# Fitting a helical minibinder to an acyl carrier protein

This site on the acyl carrier protein of Cellulomonas wangsupingiae poses a problem of mixed chemistry. A small nonpolar patch on a helix lies among acidic side chains and arginines, so a binder has to cover the patch without stranding the charges around it. The starting design is a 65-residue minibinder that approaches with two helices.

Target sequence: MDEVEVKVRTTLARVVPPGVDVPALPADADLVEDVGLDSLRVVALLTGIEDELGVECEPDLLDEPGRRSVRALVEHLSPLVADARGDAARAAGTGDDALRSATVEAEPLVR

Starting binder sequence: PSPEERRRRPRIRLLMRFARAVEPETRRDLREALGAGAPEAEIANLRHKLEIIADLYAKLDRAAQ

The two are predicted to dock like this:
């Protein structure tokens, strides 16, 4: 199973209503109509995905029927993860570019 | 602030407003379900939603520090 899909399903398992069997969930299942995610759980899913993958998700990512599935999420997220990893690798080699516009994980802690 | 911090500040504020709106609705739904003797699955669902809200608050607190 693809690493992005594993992380999406792991995050999804934390936010689905009790009793939903995420490992058995078809990748094409509609997360709103078939699984029953409400607005709160959608927000929690997207924020959890951002934390796990180090990317930024648009808040309307799950608005369109037919694009509200694990497969649709993985298709959308895979290029973002690849870009974030490519930027991190270059930054590790050059040092200064890690804080440029494409980096999503770098947050200085300010008291 | 970094460019990422500038992008995250409005997002943090939006998520806090969302959580503050949804929390009282969810607590009311749980009180009503308990008073009505709703099925255990419905009660578990509502309790889980409150856990999700608490987790969002915790994440937002860390992001604000």
């Amino acid at each position: 199973m693809d690493e992005v899909e594993v992380k999406v399903r792991t995050t999804l398992a934390r936010v689905v209503p009790p009793g939903v069997d995420v490992p058995a969930l078809p990748a094409d299942a509609d997360l709103v109509e078939d699984v029953g995610l409400d607005s709160l759980r959608v927000v929690a899913l997207l924020t959890g995905i951002e934390d796990e993958l180090g990317v930024e998700c648009e808040p309307d990512l799950l608005d369109e029927p037919g694009r509200r599935s694990v497969r649709a999420l993985v298709e959308h997220l895979s290029p973002l993860v690849a870009d974030a990893r490519g930027d991190a690798a270059r930054a590790a080699g050059t040092g200064d570019d890690a804080l440029r516009s494409a980096t999503v994980e770098a947050e200085p802690l300010v008291r | 602030p970094s460019p990422e911090e500038r992008r995250r500040r409005p997002r943090i504020r939006l998520l806090m407003r969302f959580a503050r709106a949804v929390e009282p609705e969810t607590r009311r739904d749980l009180r009503e379900a308990l008073g009505a003797g709703a099925p255990e699955a419905e009660i578990a669902n509502l309790r889980h939603k409150l856990e999700i809200i608490a987790d969002l608050y915790a994440k937002l607190d860390r992001a604000a520090q």

Structures and effects on binding are all computed rather than measured, each outcome reflecting how a structure prediction model judges the interface.

At the start, binder F18 and V22 on helix 1 and I52 and I53 on helix 2 gather around target L40. Binder N45 and H48 hydrogen-bond to target R41, while binder R7, R11, K49 and K59 pair with target E56, E50, D38 and D51, respectively. Each round makes substitutions in the incumbent, the best design so far.

## Round 1: A44->F/N45->W

On helix 2, binder A44 grazes target P18, while N45 rests against that proline and hydrogen-bonds to target R41 through both backbone and side chain. The variant is predicted to bind much more weakly, and the starting design stays. No reliable pose emerges. Adjacent aromatics may crowd the target's proline loop, and tryptophan lacks the side-chain oxygen that can accept a hydrogen bond from arginine.

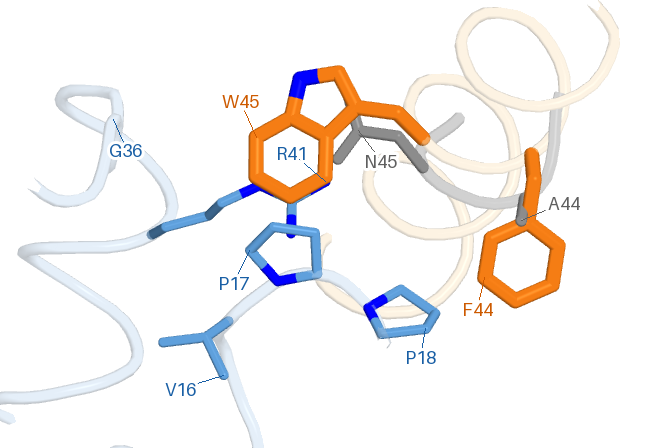
Binder A44->F and N45->W near target P18 and R41, with old side chains gray, new ones orange and target residues blue. Throughout, dashed lines are the polar contacts of just the one model drawn; the description keeps to bonds found in a majority of the models.

## Round 2: H48->S/K59->R

Binder H48 hydrogen-bonds to the backbone of target R14 and V16, touches V15 and P18, and also hydrogen-bonds to R41. Farther along helix 2, binder K59 pairs with target D51, close to the positive R14. The variant is predicted to bind more tightly and becomes the incumbent.

Serine keeps the P18 and R41 contacts and gives up the others, while arginine keeps lysine's partners. Binder I52 now reaches target V15, and binder F18 leaves target S39. A smaller residue may let the helix settle, or arginine may engage the carboxylate better; this round cannot separate them.

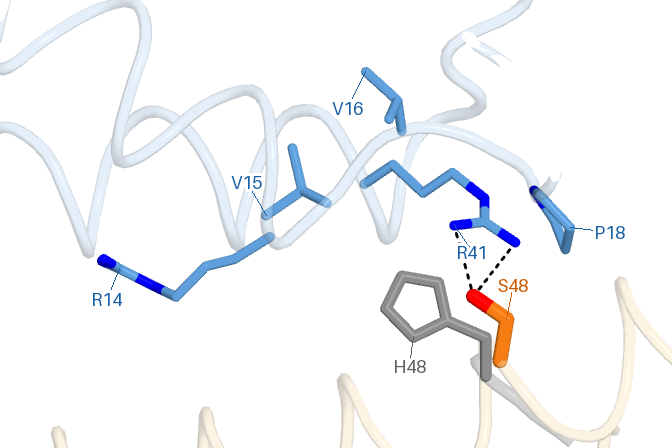
Binder H48->S beside target R14, V15, V16, P18 and R41.

## Round 3: V22->A/N45->D

Binder V22 only brushes target L40, and binder N45 hydrogen-bonds to target R41. This pair is predicted to bind more weakly and is dropped. Alanine still brushes L40, and aspartate keeps the backbone hydrogen bond while forming a salt bridge with R41. The contacts do not explain the loss, though stripping water from a carboxylate may cost more than the bridge repays.

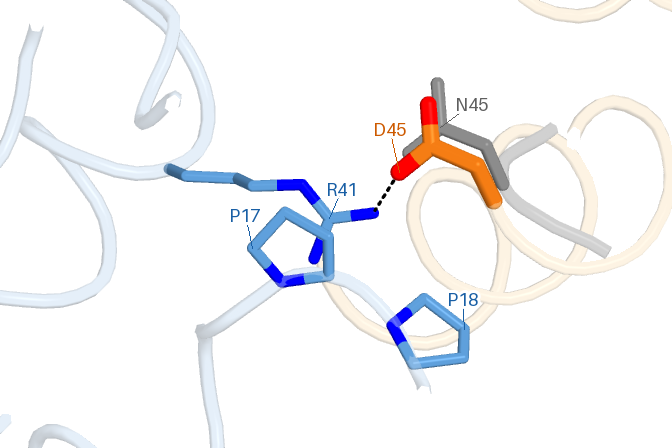
Binder N45->D with target P17, P18 and R41.

## Round 4: R8->K/S48->W

Binder R8, on helix 1, has no steady partner, whereas S48 meets target P18 and R41. The design is predicted to bind far more weakly, so the incumbent holds. The binder cannot be placed with confidence. Tryptophan is the likelier cause, since a space that accepts serine or histidine may be too small for an indole.

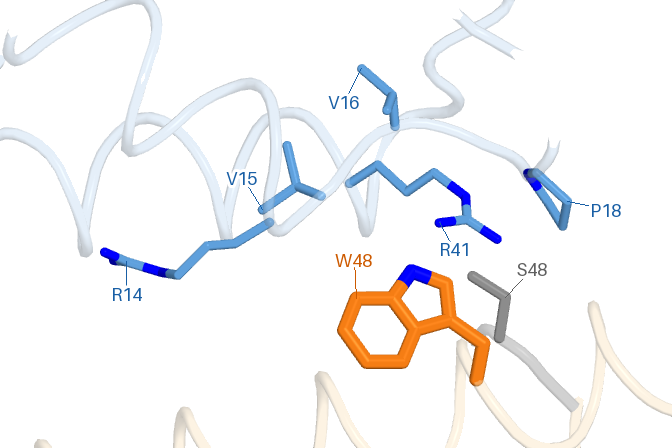
Binder S48->W beside target V15, V16, P18 and R41.

## Round 5: L15->P/K49->E

Binder L15 lightly touches target V43 and T47, and binder K49 bridges to target D38 while lying against L40. The result is predicted to bind more weakly and is set aside. Glutamate still touches L40 but puts a negative charge beside D38. Elsewhere, binder I52 loses target R41, while binder F18 and R62 gain target S39 and D51, respectively. Charge repulsion is a plausible cause, as is strain from a proline within helix 1.

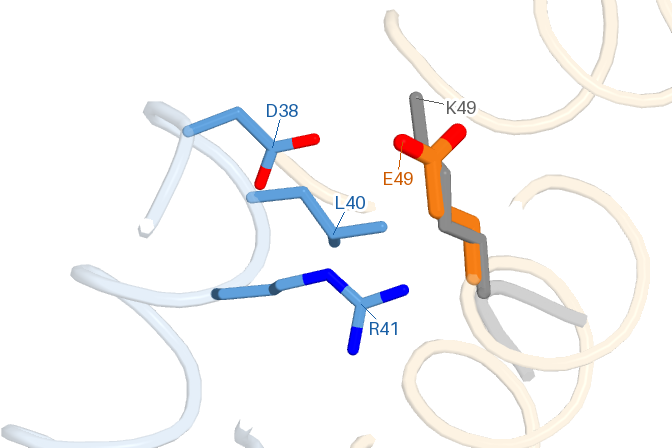
Binder K49->E with target D38, L40 and R41.

## Round 6: A44->T/L56->N

Binder A44 sits against target P18, and binder L56 against target T47. With both replaced, the binder is predicted to bind much more weakly, and neither substitution is kept. There is no trustworthy pose to inspect. Asparagine probably covers the target's nonpolar patch poorly, although the branched threonine could also disturb helix 2.

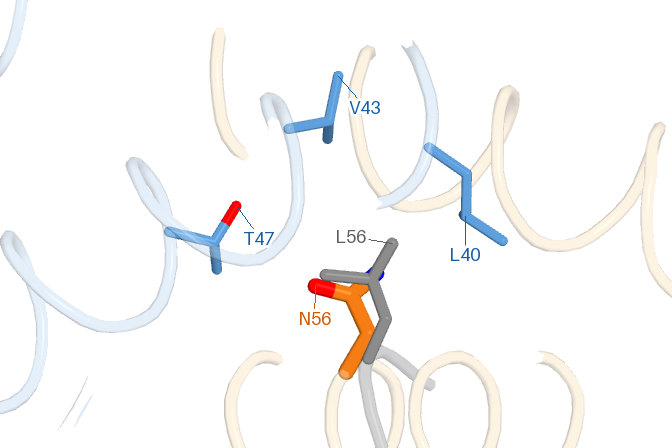
Binder L56->N facing target L40, V43 and T47.

## Round 7: I52->Y/R59->K

Binder I52 lies centrally, among target V15, L40 and R41, and binder R59 pairs with target D51 near R14. The variant is predicted to bind far more weakly, leaving the incumbent in place. Its pose is too uncertain to give contacts. Tyrosine may be too large for the middle of the interface, but the return to lysine could contribute as well.

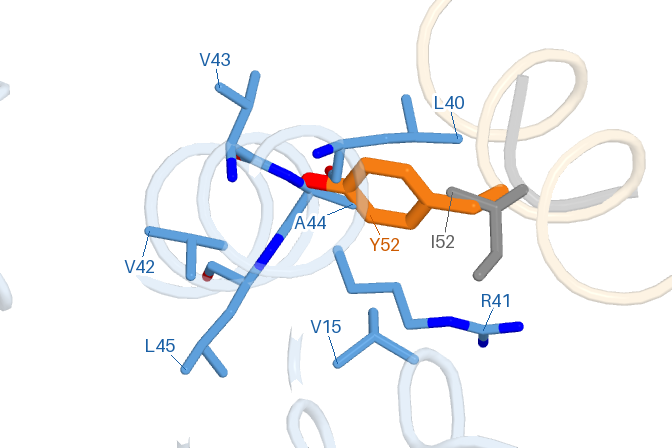
Binder I52->Y, laid onto the earlier design's pose, near target V15, L40, R41 and A44.

## Round 8: R11->K/I52->T

On helix 1, binder R11 bridges to target E50 and hydrogen-bonds to the backbone of C57. Binder I52 touches target V15, L40 and R41. This combination is predicted to bind much more tightly and takes over as the incumbent.

Lysine preserves the arginine's interactions, and threonine touches only L40. Around them, binder L15 and L56 now lie against target V43, and binder F18 regains target S39. The smaller central residue may allow both helices to close onto the patch, though its share cannot be separated from the lysine's.

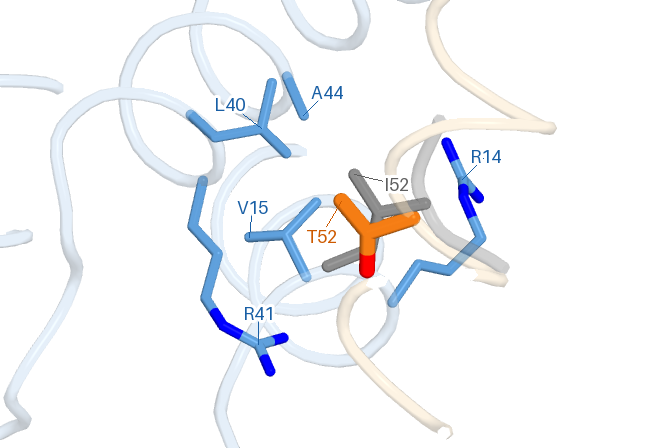
Binder I52->T among target V15, L40, R41 and A44.

## Round 9: T52->I/R59->I

Binder T52 touches target L40. Binder R59, still near target R14, now lies along T47, G48 and D51 and forms salt bridges with D51 and E52. The variant is predicted to bind about as tightly as the incumbent, which stays.

Binder I52 recovers its earlier contacts, and the surrounding gains at target V43 and S39 disappear, supporting the idea that this position governs how the helices sit. Binder I59 touches target T47 and D51 without a salt bridge. These losses leave the level outcome unexplained, unless nonpolar contact and relief from the repulsion of target R14 compensate.

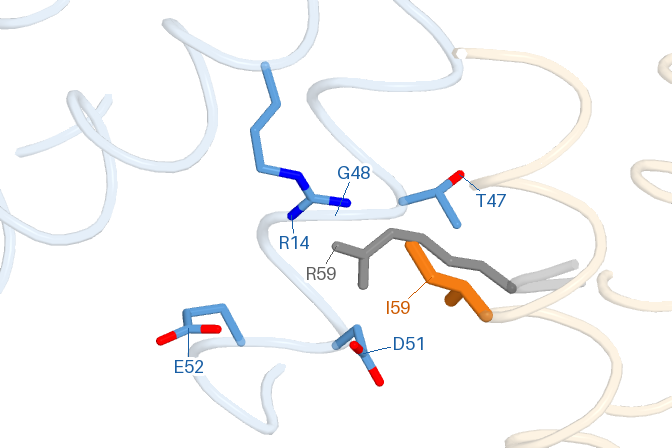
Binder R59->I with target R14, T47, G48, D51 and E52.

## Round 10: K49->Q/R59->Q

Binder K49 pairs with target D38 and touches L40, while binder R59 pairs with target D51 and E52. The double glutamine variant is predicted to bind much more weakly and is discarded. It yields no dependable pose. Neutralizing both residues probably removes the electrostatic anchors of helix 2 on either side of the patch.

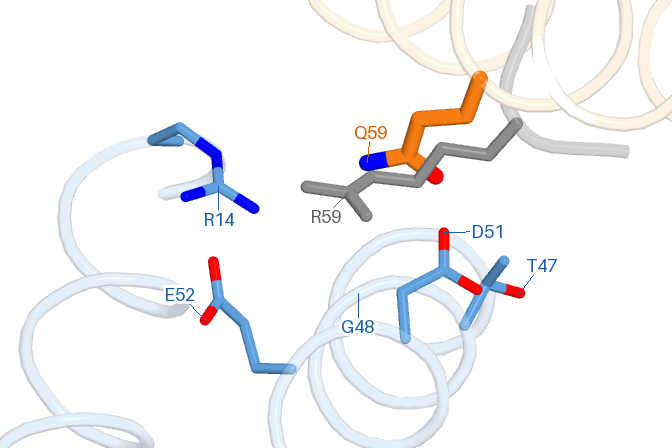
Binder R59->Q near target R14, T47, D51 and E52.

## Round 11: N45->D/R59->K

Binder N45 contacts target P18 and R41, and binder R59 stretches across target T47 and G48 to D51 and E52. This design is predicted to bind far more weakly, so the incumbent remains. Aspartate forms a salt bridge with R41 but leaves P18, and lysine retains T47 and D51 but not G48 or E52. Binder L15 and A44 also lose target V43 and P18, respectively, suggesting a looser fit to which either substitution could contribute.

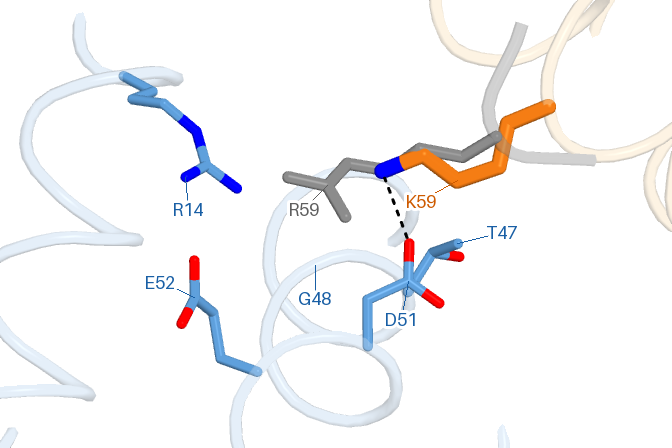
Binder R59->K beside target T47, G48, D51 and E52.

## Round 12: K11->R/R59->K

Binder K11 engages target E50 and the C57 backbone, and binder R59 spans target T47, G48, D51 and E52. With both starting residues restored, the binder is predicted to bind much more weakly, and the reversions are dropped. Arginine keeps E50 but loses the backbone hydrogen bond. Lysine keeps T47 and the D51 bridge, still near R14, but loses G48 and E52. Since the charges are unchanged, side-chain shape and hydrogen-bond geometry probably matter at one or both positions.

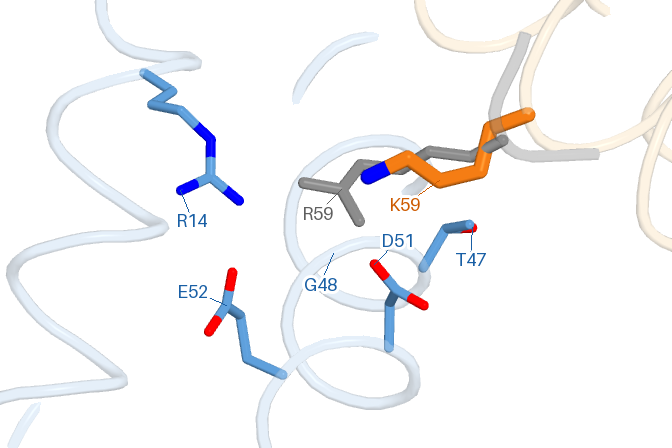
Binder R59->K with target R14, T47, G48, D51 and E52.

## Round 13: P24->R/N45->D

Binder P24, in helix 1, makes no lasting target contact, while N45 touches target P18 and hydrogen-bonds to R41. The variant is predicted to bind more weakly and is not carried forward. Aspartate keeps P18 and exchanges the hydrogen bonds for a salt bridge. Binder T52 gains a hydrogen bond to target R41, and binder A44 loses target P18. Suspicion again falls on aspartate, though replacing a proline could alter the fold.

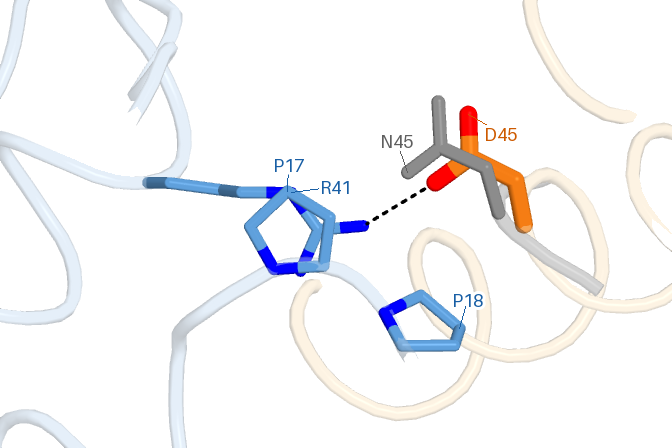
Binder N45->D beside target P17, P18 and R41.

## Round 14: P10->A/A41->E

Neither binder P10 on helix 1 nor binder A41 on helix 2 touches the target consistently. The pair is predicted to bind more tightly and becomes the incumbent. The new residues have no steady contacts either, but binder K11 adds a salt bridge with target E56 and lies against target P59. Removing the neighboring proline may regularize helix 1 and position that lysine better, although an effect of the glutamate cannot be excluded.

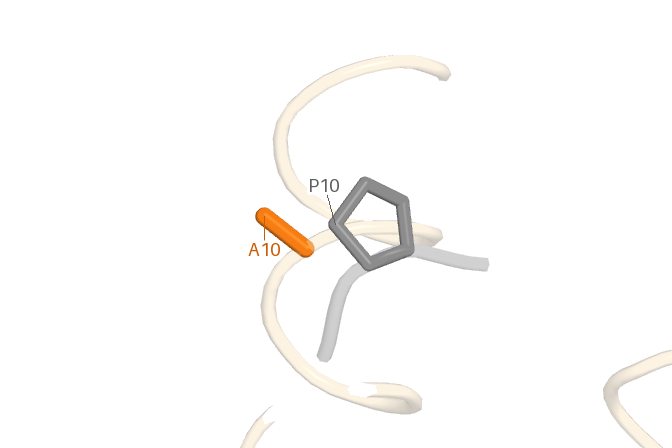
Binder P10->A, with no target residue close enough to be drawn.

## Round 15: E23->D/N45->D

Binder E23, on helix 1, has no regular target partner, and N45 retains its contacts with target P18 and R41. The variant is predicted to bind far more weakly, and the incumbent stands. The binder adopts a different pose, in which D45 has no steady contact. Aspartate is a poor helix former, so the substitutions may unsettle the scaffold as well as the interface.

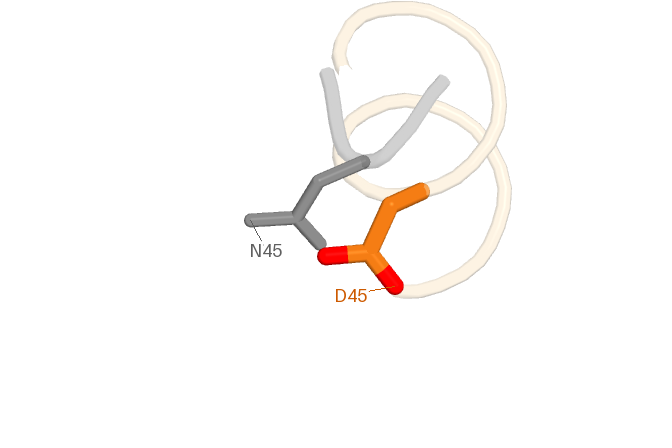
Binder N45->D, with the old binder laid onto the new pose and no target residue near enough to be drawn.

## Round 16: D29->N/N45->D

Binder D29, in helix 1, lacks a stable target contact, while N45 meets target P18 and R41. This exchange is predicted to bind more weakly and is rejected. Aspartate keeps P18 and the backbone hydrogen bond and forms a salt bridge with R41, so the contacts offer no clear explanation. With net charge conserved, a local preference for the neutral amide seems plausible.

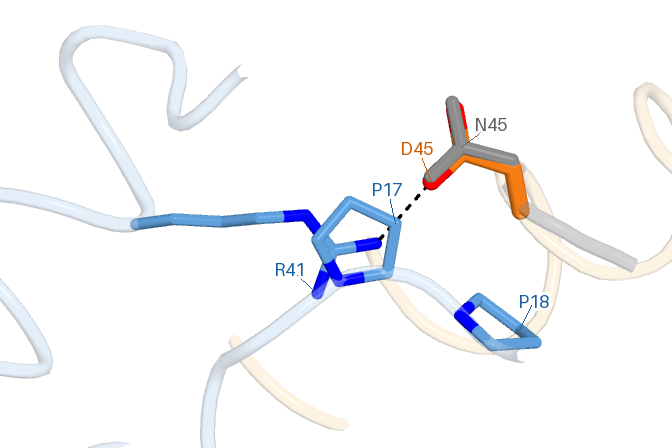
Binder N45->D near target P17, P18 and R41.

## Round 17: R8->K/V22->Q

Binder R8 skims target E56, and binder V22 rests on target L40. The variant is predicted to bind more weakly, so the incumbent is retained. Both new residues keep those contacts, while binder R7 gains a bridge to target E56 and binder K11 loses target P59. Polar glutamine may be a poorer cover for leucine, or the shift around K11 may be costly.

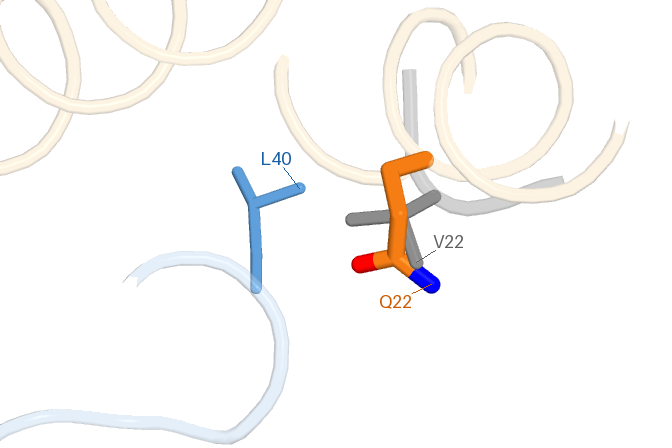
Binder V22->Q beside target L40.

## The final design: P10->A/R11->K/A41->E/H48->S/I52->T/K59->R

The best design is the incumbent from round 14. It is predicted to bind much more tightly than the start, with a confidently modelled interface.

Final binder sequence: PSPEERRRRAKIRLLMRFARAVEPETRRDLREALGAGAPEEEIANLRSKLETIADLYARLDRAAQ

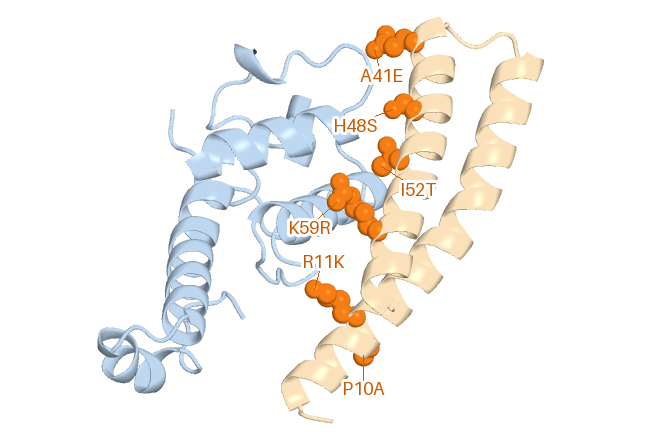
The final complex, with the target pale blue, the binder pale orange and side chains that differ from the start as orange spheres.

## What this target wants from a binder

The predictions favor a nonpolar cover over target L40 and V43, supplied by binder L15, F18, V22, I53 and L56. Nearby they favor small residues, serine at binder position 48 and threonine at 52. That threonine is not among the final contacts and may serve mainly by leaving room.

At the rim, they favor lysine at binder position 11 for target E50, E56 and the C57 backbone, and lysine at 49 for target D38. At binder position 59, facing target D51, arginine fares better than lysine, although isoleucine is tolerated in one pairing. Binder D55 pairs with target R14, whereas target R41 is best met by the neutral binder residues N45 and S48. Every variant carrying N45->D is predicted to bind more weakly, even when a salt bridge forms.

Because the substitutions come in pairs, these single-position preferences remain inferences. With that caution, the predictions argue against large aromatics at binder positions 44, 45, 48 and 52, polar replacements at 22 and 56, acids at 45 and 49, and proline in the contacting stretch of helix 1.